Predicted effects of substitutions in a nanobody directed at RsfS

The target is the ribosomal silencing factor RsfS from Bacteroidota, a protein that keeps the two subunits of the bacterial ribosome from joining. The site combines a face of its β-sheet, an adjoining helical stretch and nearby loops, and presents hydrophobic side chains alongside several acidic ones. All structures here are models, and every binding outcome is a prediction drawn from the modelled interface, not a measurement.

Target sequence: MTKKTVSTDTLLSAILHELSQIKARDIVLMDLRGIESAVCSYFVVCTGNSSTHVHSIAGQVEKQVSRTTGERPWHVEGADNAQWVLMDYADIVVHVFQEATRQFYDLESLWGDAKITRIEEEA

Starting nanobody: QVQLQESGGGLVQAGGSLRLSCAASGSGVRFLLMGWYRQAPGKQRELVAVILYRITNYADSVKGRFTISRDNAKNTVYLQMDSLRPEDTAVYYCNAEEVGPVPGSYWGQGTQVTVSS

A model of the two together, with the target as the first chain:
Amino acid sequence: MTKKTVSTDTLLSAILHELSQIKARDIVLMDLRGIESAVCSYFVVCTGNSSTHVHSIAGQVEKQVSRTTGERPWHVEGADNAQWVLMDYADIVVHVFQEATRQFYDLESLWGDAKITRIEEEA
Amino acid sequence: QVQLQESGGGLVQAGGSLRLSCAASGSGVRFLLMGWYRQAPGKQRELVAVILYRITNYADSVKGRFTISRDNAKNTVYLQMDSLRPEDTAVYYCNAEEVGPVPGSYWGQGTQVTVSS
Repeated sequence: MTKKTVSTDTLLSAILHELSQIKARDIVLMDLRGIESAVCSYFVVCTGNSSTHVHSIAGQVEKQVSRTTGERPWHVEGADNAQWVLMDYADIVVHVFQEATRQFYDLESLWGDAKITRIEEEA
Repeated sequence: QVQLQESGGGLVQAGGSLRLSCAASGSGVRFLLMGWYRQAPGKQRELVAVILYRITNYADSVKGRFTISRDNAKNTVYLQMDSLRPEDTAVYYCNAEEVGPVPGSYWGQGTQVTVSS
């Protein structure tokens, strides 16, 4: 396991910044800390416009977050098909979806007891 | 091509325990999201527990009593049900979500759990 080099808040801020820069849509922060059995603090959920954009979002987040914080994901799932890319940063799990796939799996309903914060898009 | 088979249901007295299993069979499909739902007569199907990769969640009515787990090598999800109550009586359904170019949702046929008072 790679030793954590920054706080969860710093890592979260870096992730959210990069998602905004690459124009990920409908960014939602799901705060899981109120869920007793949770083994991570947050889901970050967002949408890309296409499989190419989803792939680019995941790649840019991984690259830039590593550059600015030294944190790399422990596990990445689904990058090849880019319908749903999961990036496990231990305390934070990032989910990058295409719109239809996001609606199909509906993680916000499955973790409906999480505190939901919608991240405002820049105009 | 993907088939889900539940087992472990039955009749149990209140306060008892049951362990449900759900084995997924089919060509090399990976399931990132698996879960258990239940449906009592005359009611809508409701989520009981879900496991996404290594992250779990539970319905409020079962927190502290039920535990979901998975064995990735066997492509199997489990539901350990402790301190069972009559209101847990339902048909329990296994759900698995295939992630790929075309997402798929698979359901088992259900296993009856009956909790007597």

Residues are numbered sequentially along each chain, without an antibody numbering scheme. All substitutions are in the binder. Each step is compared with the baseline, the best design up to that point, and its substitutions are carried forward only if it becomes the new baseline.

The first step makes P103L and S105E in CDR3, where the proline rests on target F104 and Y105 and the serine on target F104. The variant's predicted affinity sinks far below the baseline. Both new residues keep those contacts, and the leucine adds target T101, so the contacts do not explain the loss.

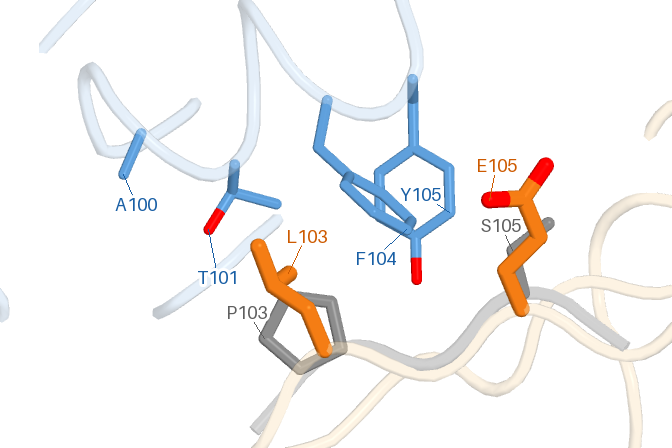
P103L and S105E near target T101, F104 and Y105, with old side chains gray, new ones orange and target residues blue. Throughout, dashed lines are the polar contacts of just the one model drawn; the text counts only contacts that most of the models share.

The next step combines L32G, R54K, Y58K and V99L. Binder L32 lies on target E77, W84 and L86, while R54 forms a salt bridge with target D88 and a hydrogen bond to the A90 backbone. Y58 grazes target S37, and V99 meets target W84 and Y105. Predicted binding drops sharply. The model finds no reliable placement for the binder. Glycine removes a hydrophobic side chain and lysine lacks arginine's branched hydrogen-bonding group, either of which might contribute.

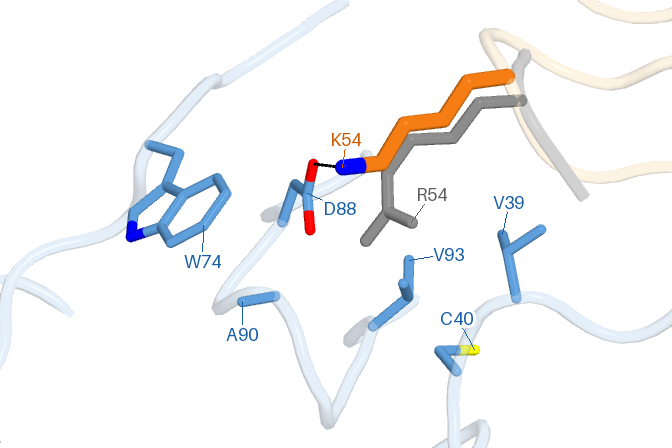
R54K with target V39, D88 and A90.

R30D, L32I, V50D and G100N follow. In CDR1, R30 pairs with target E77 next to the L32 contact; V50 in CDR2 sits on target L110 and W111, and G100 skims target N81 and Q83. The likely result is a large loss of affinity. The docking becomes uncertain, plausibly because one aspartate would face a glutamate and the other a hydrophobic patch.

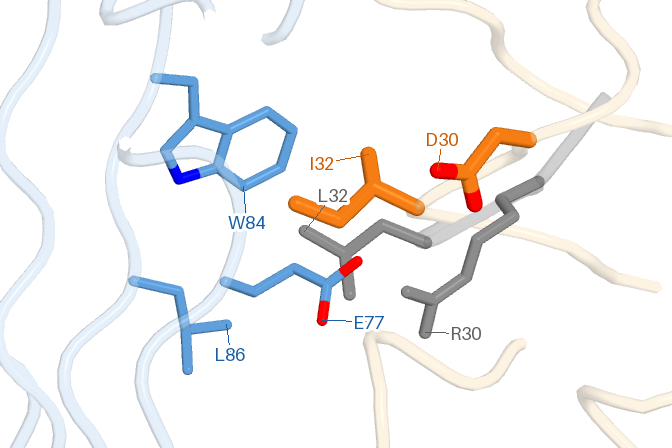
L32I and R30D with target E77, W84 and L86.

Another step introduces L33P, Y53T, R54E and G104A. L33 contacts target L110, and G104 brushes target F104 and Y105. Y53 lies against target H75, L86 and D88, hydrogen-bonding to the same aspartate that R54 engages. According to the model, the set greatly decreases binding. No dependable complex emerges. Shortening the tyrosine and reversing the arginine's charge could undo both links to D88, although the proline may also disturb CDR1.

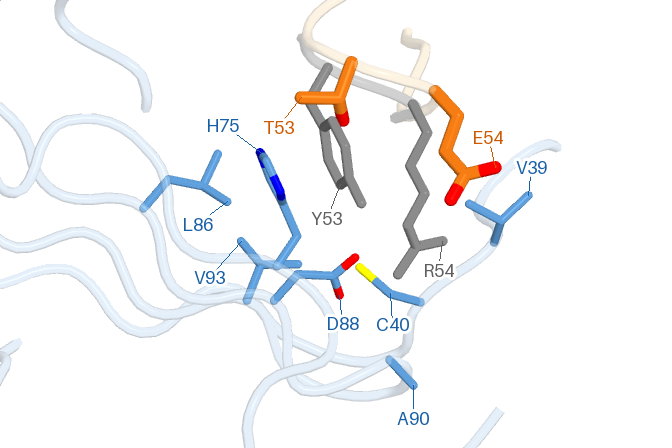
R54E and Y53T, overlaid on the baseline pose, with target H75, L86, D88 and A90.

N57Y is then combined with E97K, E98S and P101E. N57 in CDR2 rests on target W111 and hydrogen-bonds to target D113 and the L110 backbone. In CDR3, E97 leans on target Y105, the E98 backbone bonds to that tyrosine, and P101 lightly touches target N81 and Q83. Affinity probably falls below the baseline. The Y105 contacts survive, and the E101 backbone bonds to target Q83. Y57 reaches target I35 and keeps the D113 bond but loses the one to L110. Binder T56 also loses its backbone bond to target W111, and binder L32 and L52 each shed a contact, suggesting that the bulky ring displaces its surroundings.

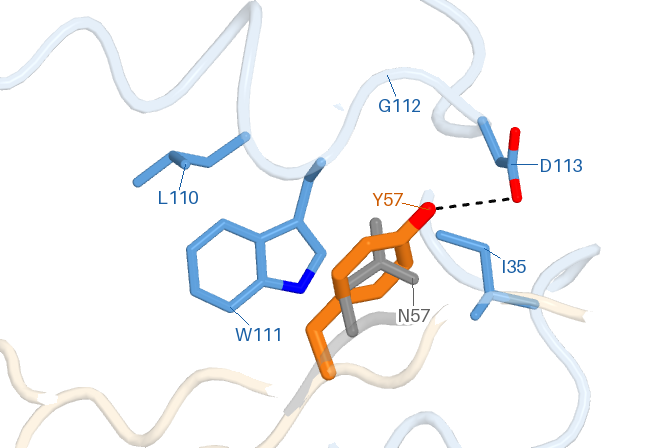
N57Y with target I35, L110, W111 and D113.

The following step makes L33H, Y53Q, N57D and E97Y, replacing residues that respectively contact target L110, the H75–L86–D88 patch, the L110–D113 segment and Y105. Modelled binding falls steeply. The binder has no well-defined position. Aspartate at 57 cannot donate asparagine's hydrogen bonds and would approach the acidic target D113, one possible cause among several.

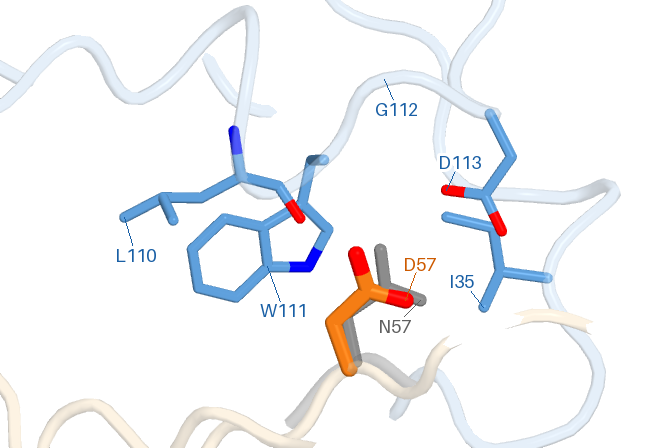
N57D, overlaid on the baseline pose, with target L110, W111 and D113.

R30S and I55V alter the partner of target E77 and a CDR2 residue nestled against target C40, F43 and W111. The prediction is no real difference in affinity. Serine gives up the salt bridge, while valine keeps the isoleucine's contacts and adds target V39. Binder L52 trades target F43 for H95. The salt bridge thus seems dispensable, unless the valine compensates for it.

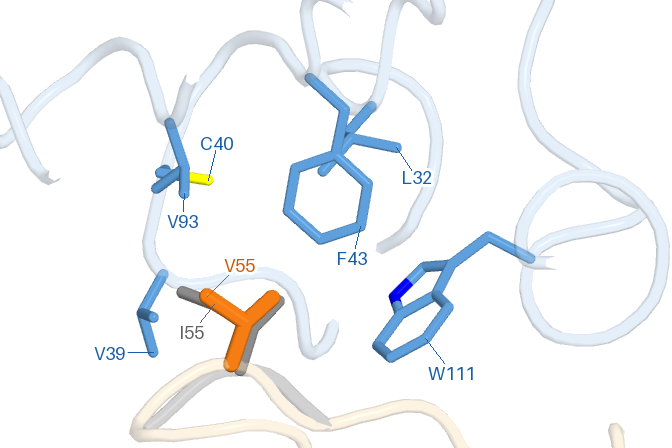
I55V with target V39, C40, F43 and W111.

I55V returns with E97V, P103L and S105D, which replace three CDR3 residues lying on the target's F104–Y105 pair. In the model, these substitutions increase binding, and all four enter the baseline. V55, V97 and D105 keep their predecessors' contacts. L103 moves to target Q83 and W84, binder V99 leaves W84, and L52 gains target H95. Valine may suit the Y105 ring better than a charged glutamate does, but no substitution is isolated. P103L also appeared in the first step's predicted loss, so its companions evidently matter.

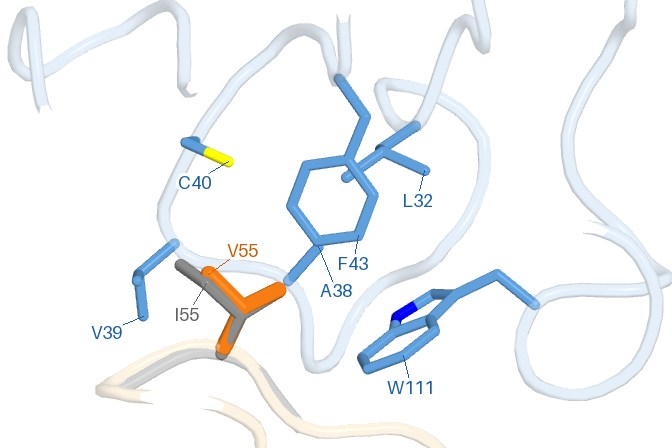
I55V with target V39, C40, F43 and W111.

From this baseline come L32W, N57M, G100S and L103S. Both leucines touch target W84, with L103 also on target Q83. N57 retains its two hydrogen bonds, and the G100 backbone bonds to target N81. The variant's expected affinity lies far below the baseline. No convincing pose is found. Crowding W84 with tryptophan, shortening its other partner and removing the amide at 57 are all plausible causes.

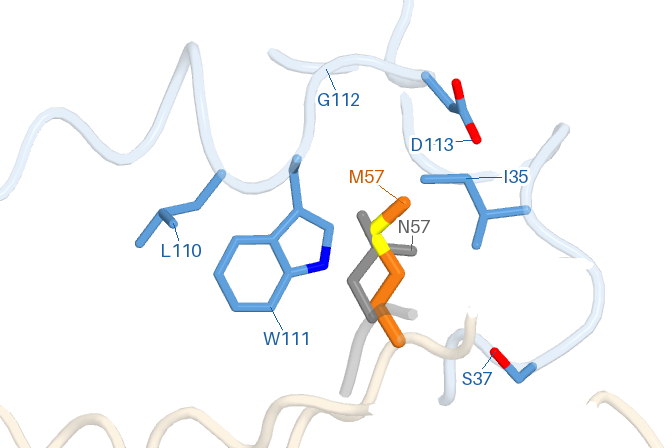
N57M with target L110, W111 and D113.

R54H and N57L change two polar CDR2 residues. The arginine touches target V39 as well as D88 and A90, and the asparagine bonds to target L110 and D113. With this pair, predicted binding drops heavily. Histidine only grazes V39 and D88, and leucine rests on target L110 and W111 without hydrogen bonds. The links from binder T56 to target W111, K63 to target D113 and D105 to target F104 also disappear. The two original residues apparently support a wider network that hydrophobic contact cannot replace.

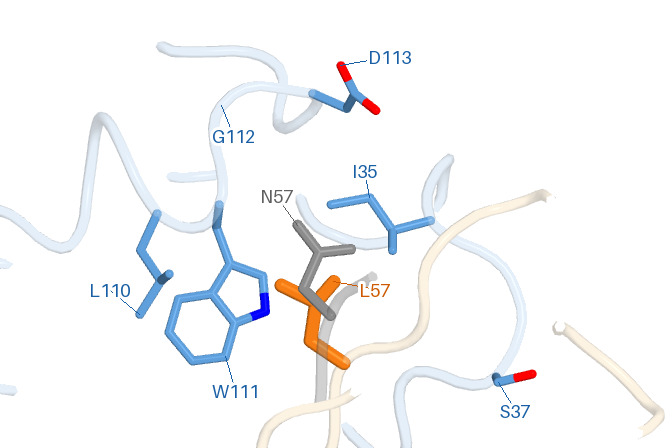
N57L with target L110, W111 and D113.

Y53N and L103R replace the ring on target H75, L86 and D88 and the leucine on target Q83 and W84. The probable outcome is a loss of affinity. Both new side chains make only glancing contact, and binder N57 loses its bond to target D113. Binder V99 regains target W84 and the P101 backbone bonds to target Q83, apparently without compensating. Asparagine is probably too short to replace tyrosine, and arginine may be too polar for the leucine's place.

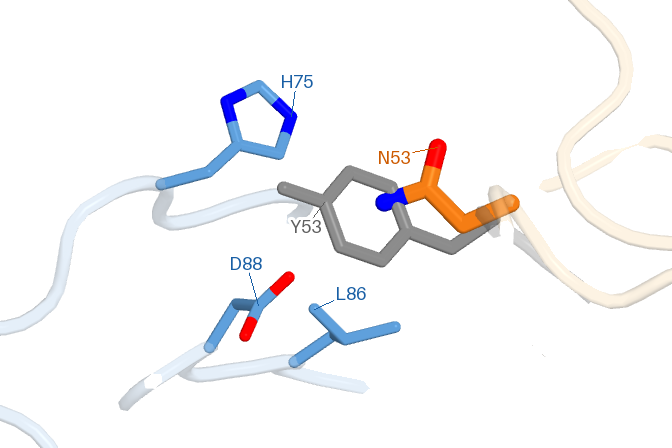
Y53N with target H75, L86 and D88.

L32G and Y53F remove a side chain from target W84 and the hydroxyl from the ring beside target D88. The model predicts much weaker binding. Glycine makes no lasting contact, and phenylalanine shifts to target E77 and L86, leaving H75 and D88. Binder L33 and L103 gain contacts, while L52 loses target H95. The hydroxyl may hold the ring in place, though its effect cannot be separated from the gap at 32.

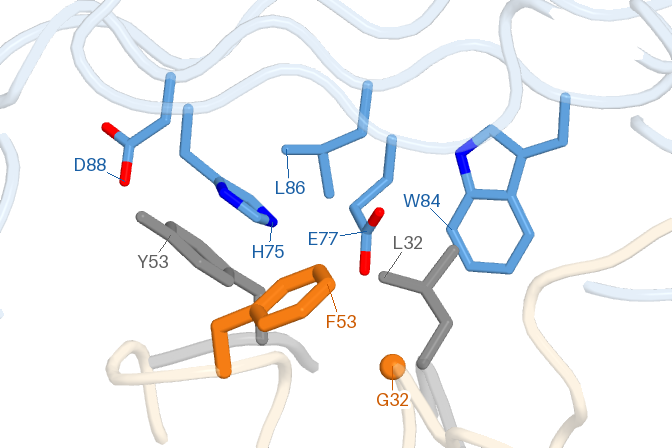
Y53F and L32G with target H75, E77, W84, L86 and D88.

R30S is next paired with V97K, altering the salt bridge to target E77 and the valine on target Y105. Affinity probably stays level with the baseline. Serine leaves the interface, while lysine lies on target F104 and Y105, perhaps through its aliphatic stem. Binder V50, N57 and L103 also pick up hydrophobic contacts. This second neutral result supports the view that R30 contributes little.

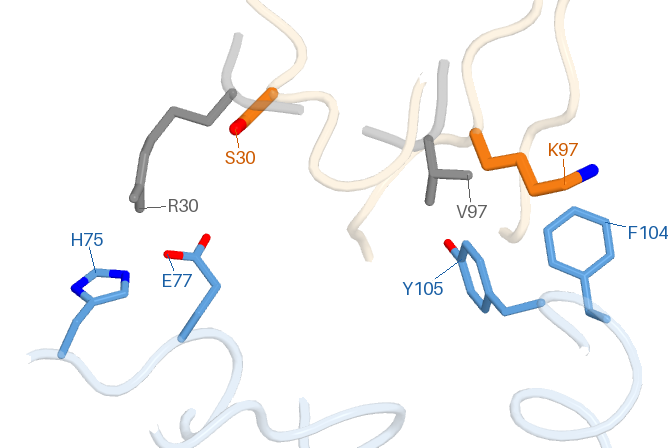
V97K and R30S with target E77, F104 and Y105.

V50L and L52F enlarge two CDR2 residues that meet target W111, with L52 also touching target W84, H95 and L107. Computed binding declines sharply. L50 adds target L110, and F52 adds target F43 and L86, but framework L47 loses target L110 and N57 loses its bond to target D113. The extra bulk probably pushes neighboring residues out of position, so more contact here need not mean a better fit.

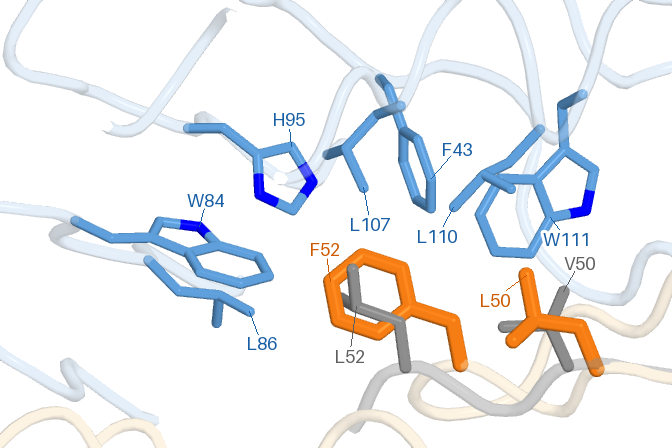
L52F and V50L with target F43, W84, L86, H95, L107, L110 and W111.

A further step makes L33D, V97G, V102I and G104Y. L33 now touches target W84 and L110, V97 rests on target Y105, V102 skims target Q83, and G104 has no persistent partner. The forecast is a large loss of affinity. The model cannot settle on a binding mode. A charge against hydrophobic residues and the loss of the side chain on Y105 are both reasonable suspects.

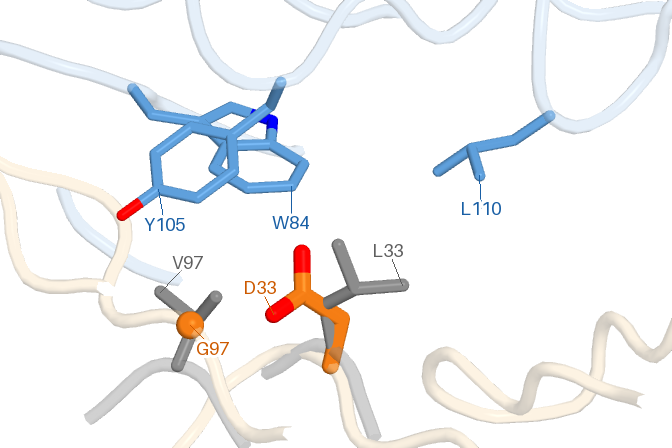
L33D and V97G, overlaid on the baseline pose, with target W84, Y105 and L110.

R30S is tried again with N57Y, G104L and D105S. R30 pairs with target E77, N57 bonds along target L110–D113, G104 makes no regular contact, and D105 touches target F104. According to the model, binding decreases greatly. The pose is again unresolved. Since R30S has twice been tolerated, suspicion falls on the others, particularly N57Y, which accompanied an earlier predicted loss.

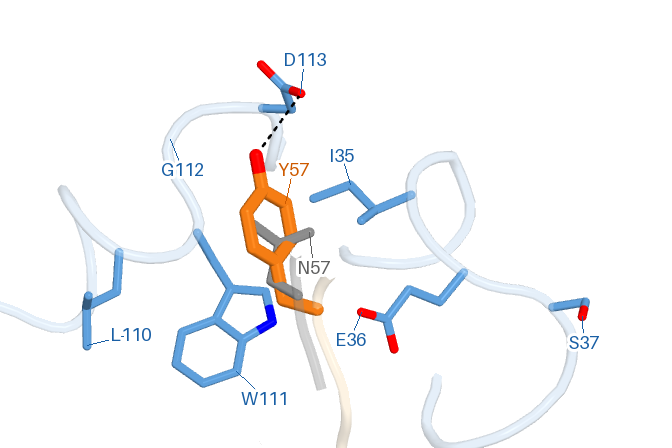
N57Y with target I35, L110, W111 and D113.

R30N, V50F, R54K and V102N replace the partners of target E77, W111 and D88, together with a valine that grazes target Q83. Predicted affinity sinks well below the baseline, by a large margin. No trustworthy complex forms in the model. Phenylalanine may overfill the space beside W111, and lysine may fail to span target D88 and A90, but neither is tested alone.

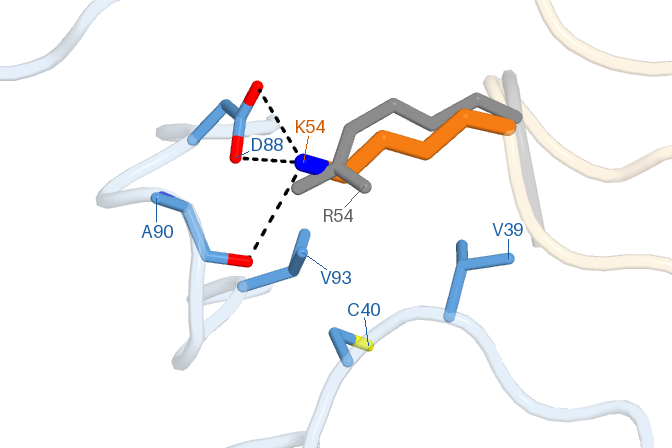
R54K with target V39, D88 and A90.

E98S and P101E alter CDR3, where E98 now has no stable target contact and P101 brushes target N81 and Q83. Predicted binding rises, and both join the baseline. S98 remains free of steady contact, while the E101 backbone bonds to target N81 and binder V99 settles on target E77, G78 and W84. Binder L33 loses target L110, and D105 loses target F104. Replacing proline frees a backbone amide and may let the loop reseat itself. The pair's earlier predicted loss with N57Y and E97K may therefore reflect those companions or the different baseline.

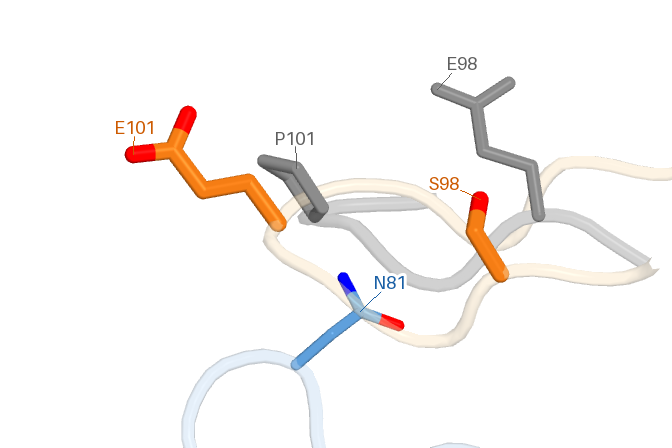
P101E and E98S with target N81.

This last variant is the best overall. It carries I55V, E97V, E98S, P101E, P103L and S105D, has a confidently modelled interface, and is predicted to bind far better than the starting nanobody.

Final nanobody: QVQLQESGGGLVQAGGSLRLSCAASGSGVRFLLMGWYRQAPGKQRELVAVILYRVTNYADSVKGRFTISRDNAKNTVYLQMDSLRPEDTAVYYCNAVSVGEVLGDYWGQGTQVTVSS

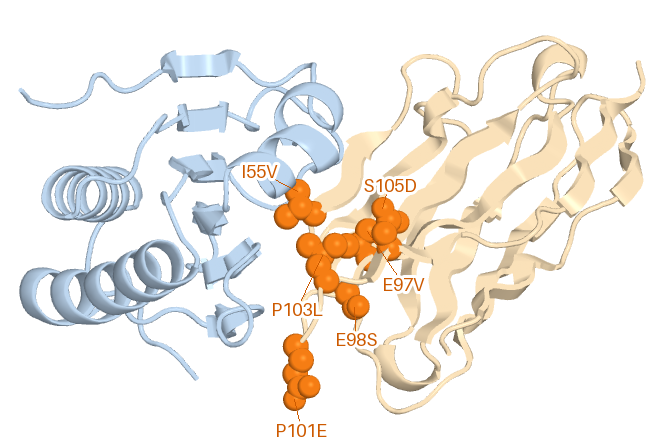
The final complex, with the target pale blue, the binder pale orange and side chains that differ from the start as orange spheres.

The predictions favor a binder that preserves the chemistry of CDR2: tyrosine at 53 and arginine at 54 for target D88, and asparagine at 57 for the target L110 backbone. Every variant altering one of these is predicted to bind less well, though always with other substitutions present. Around target W84, L107 and W111, the models favor modest aliphatic side chains, with leucine at binder 32, 33 and 52, valine at 50, and valine or isoleucine at 55. Added bulk, introduced charge and glycine at these positions are best avoided.

Binder R30 appears replaceable, and CDR3 offers the most room for predicted gains. The favored loop places valine at 97, leucine at 103 and aspartate at 105 against target Y105, valine at 99 against target W84, and serine at 98 with glutamate at 101, whose backbone reaches target N81. These residues are supported as combinations, since the same substitution can fare differently in different company.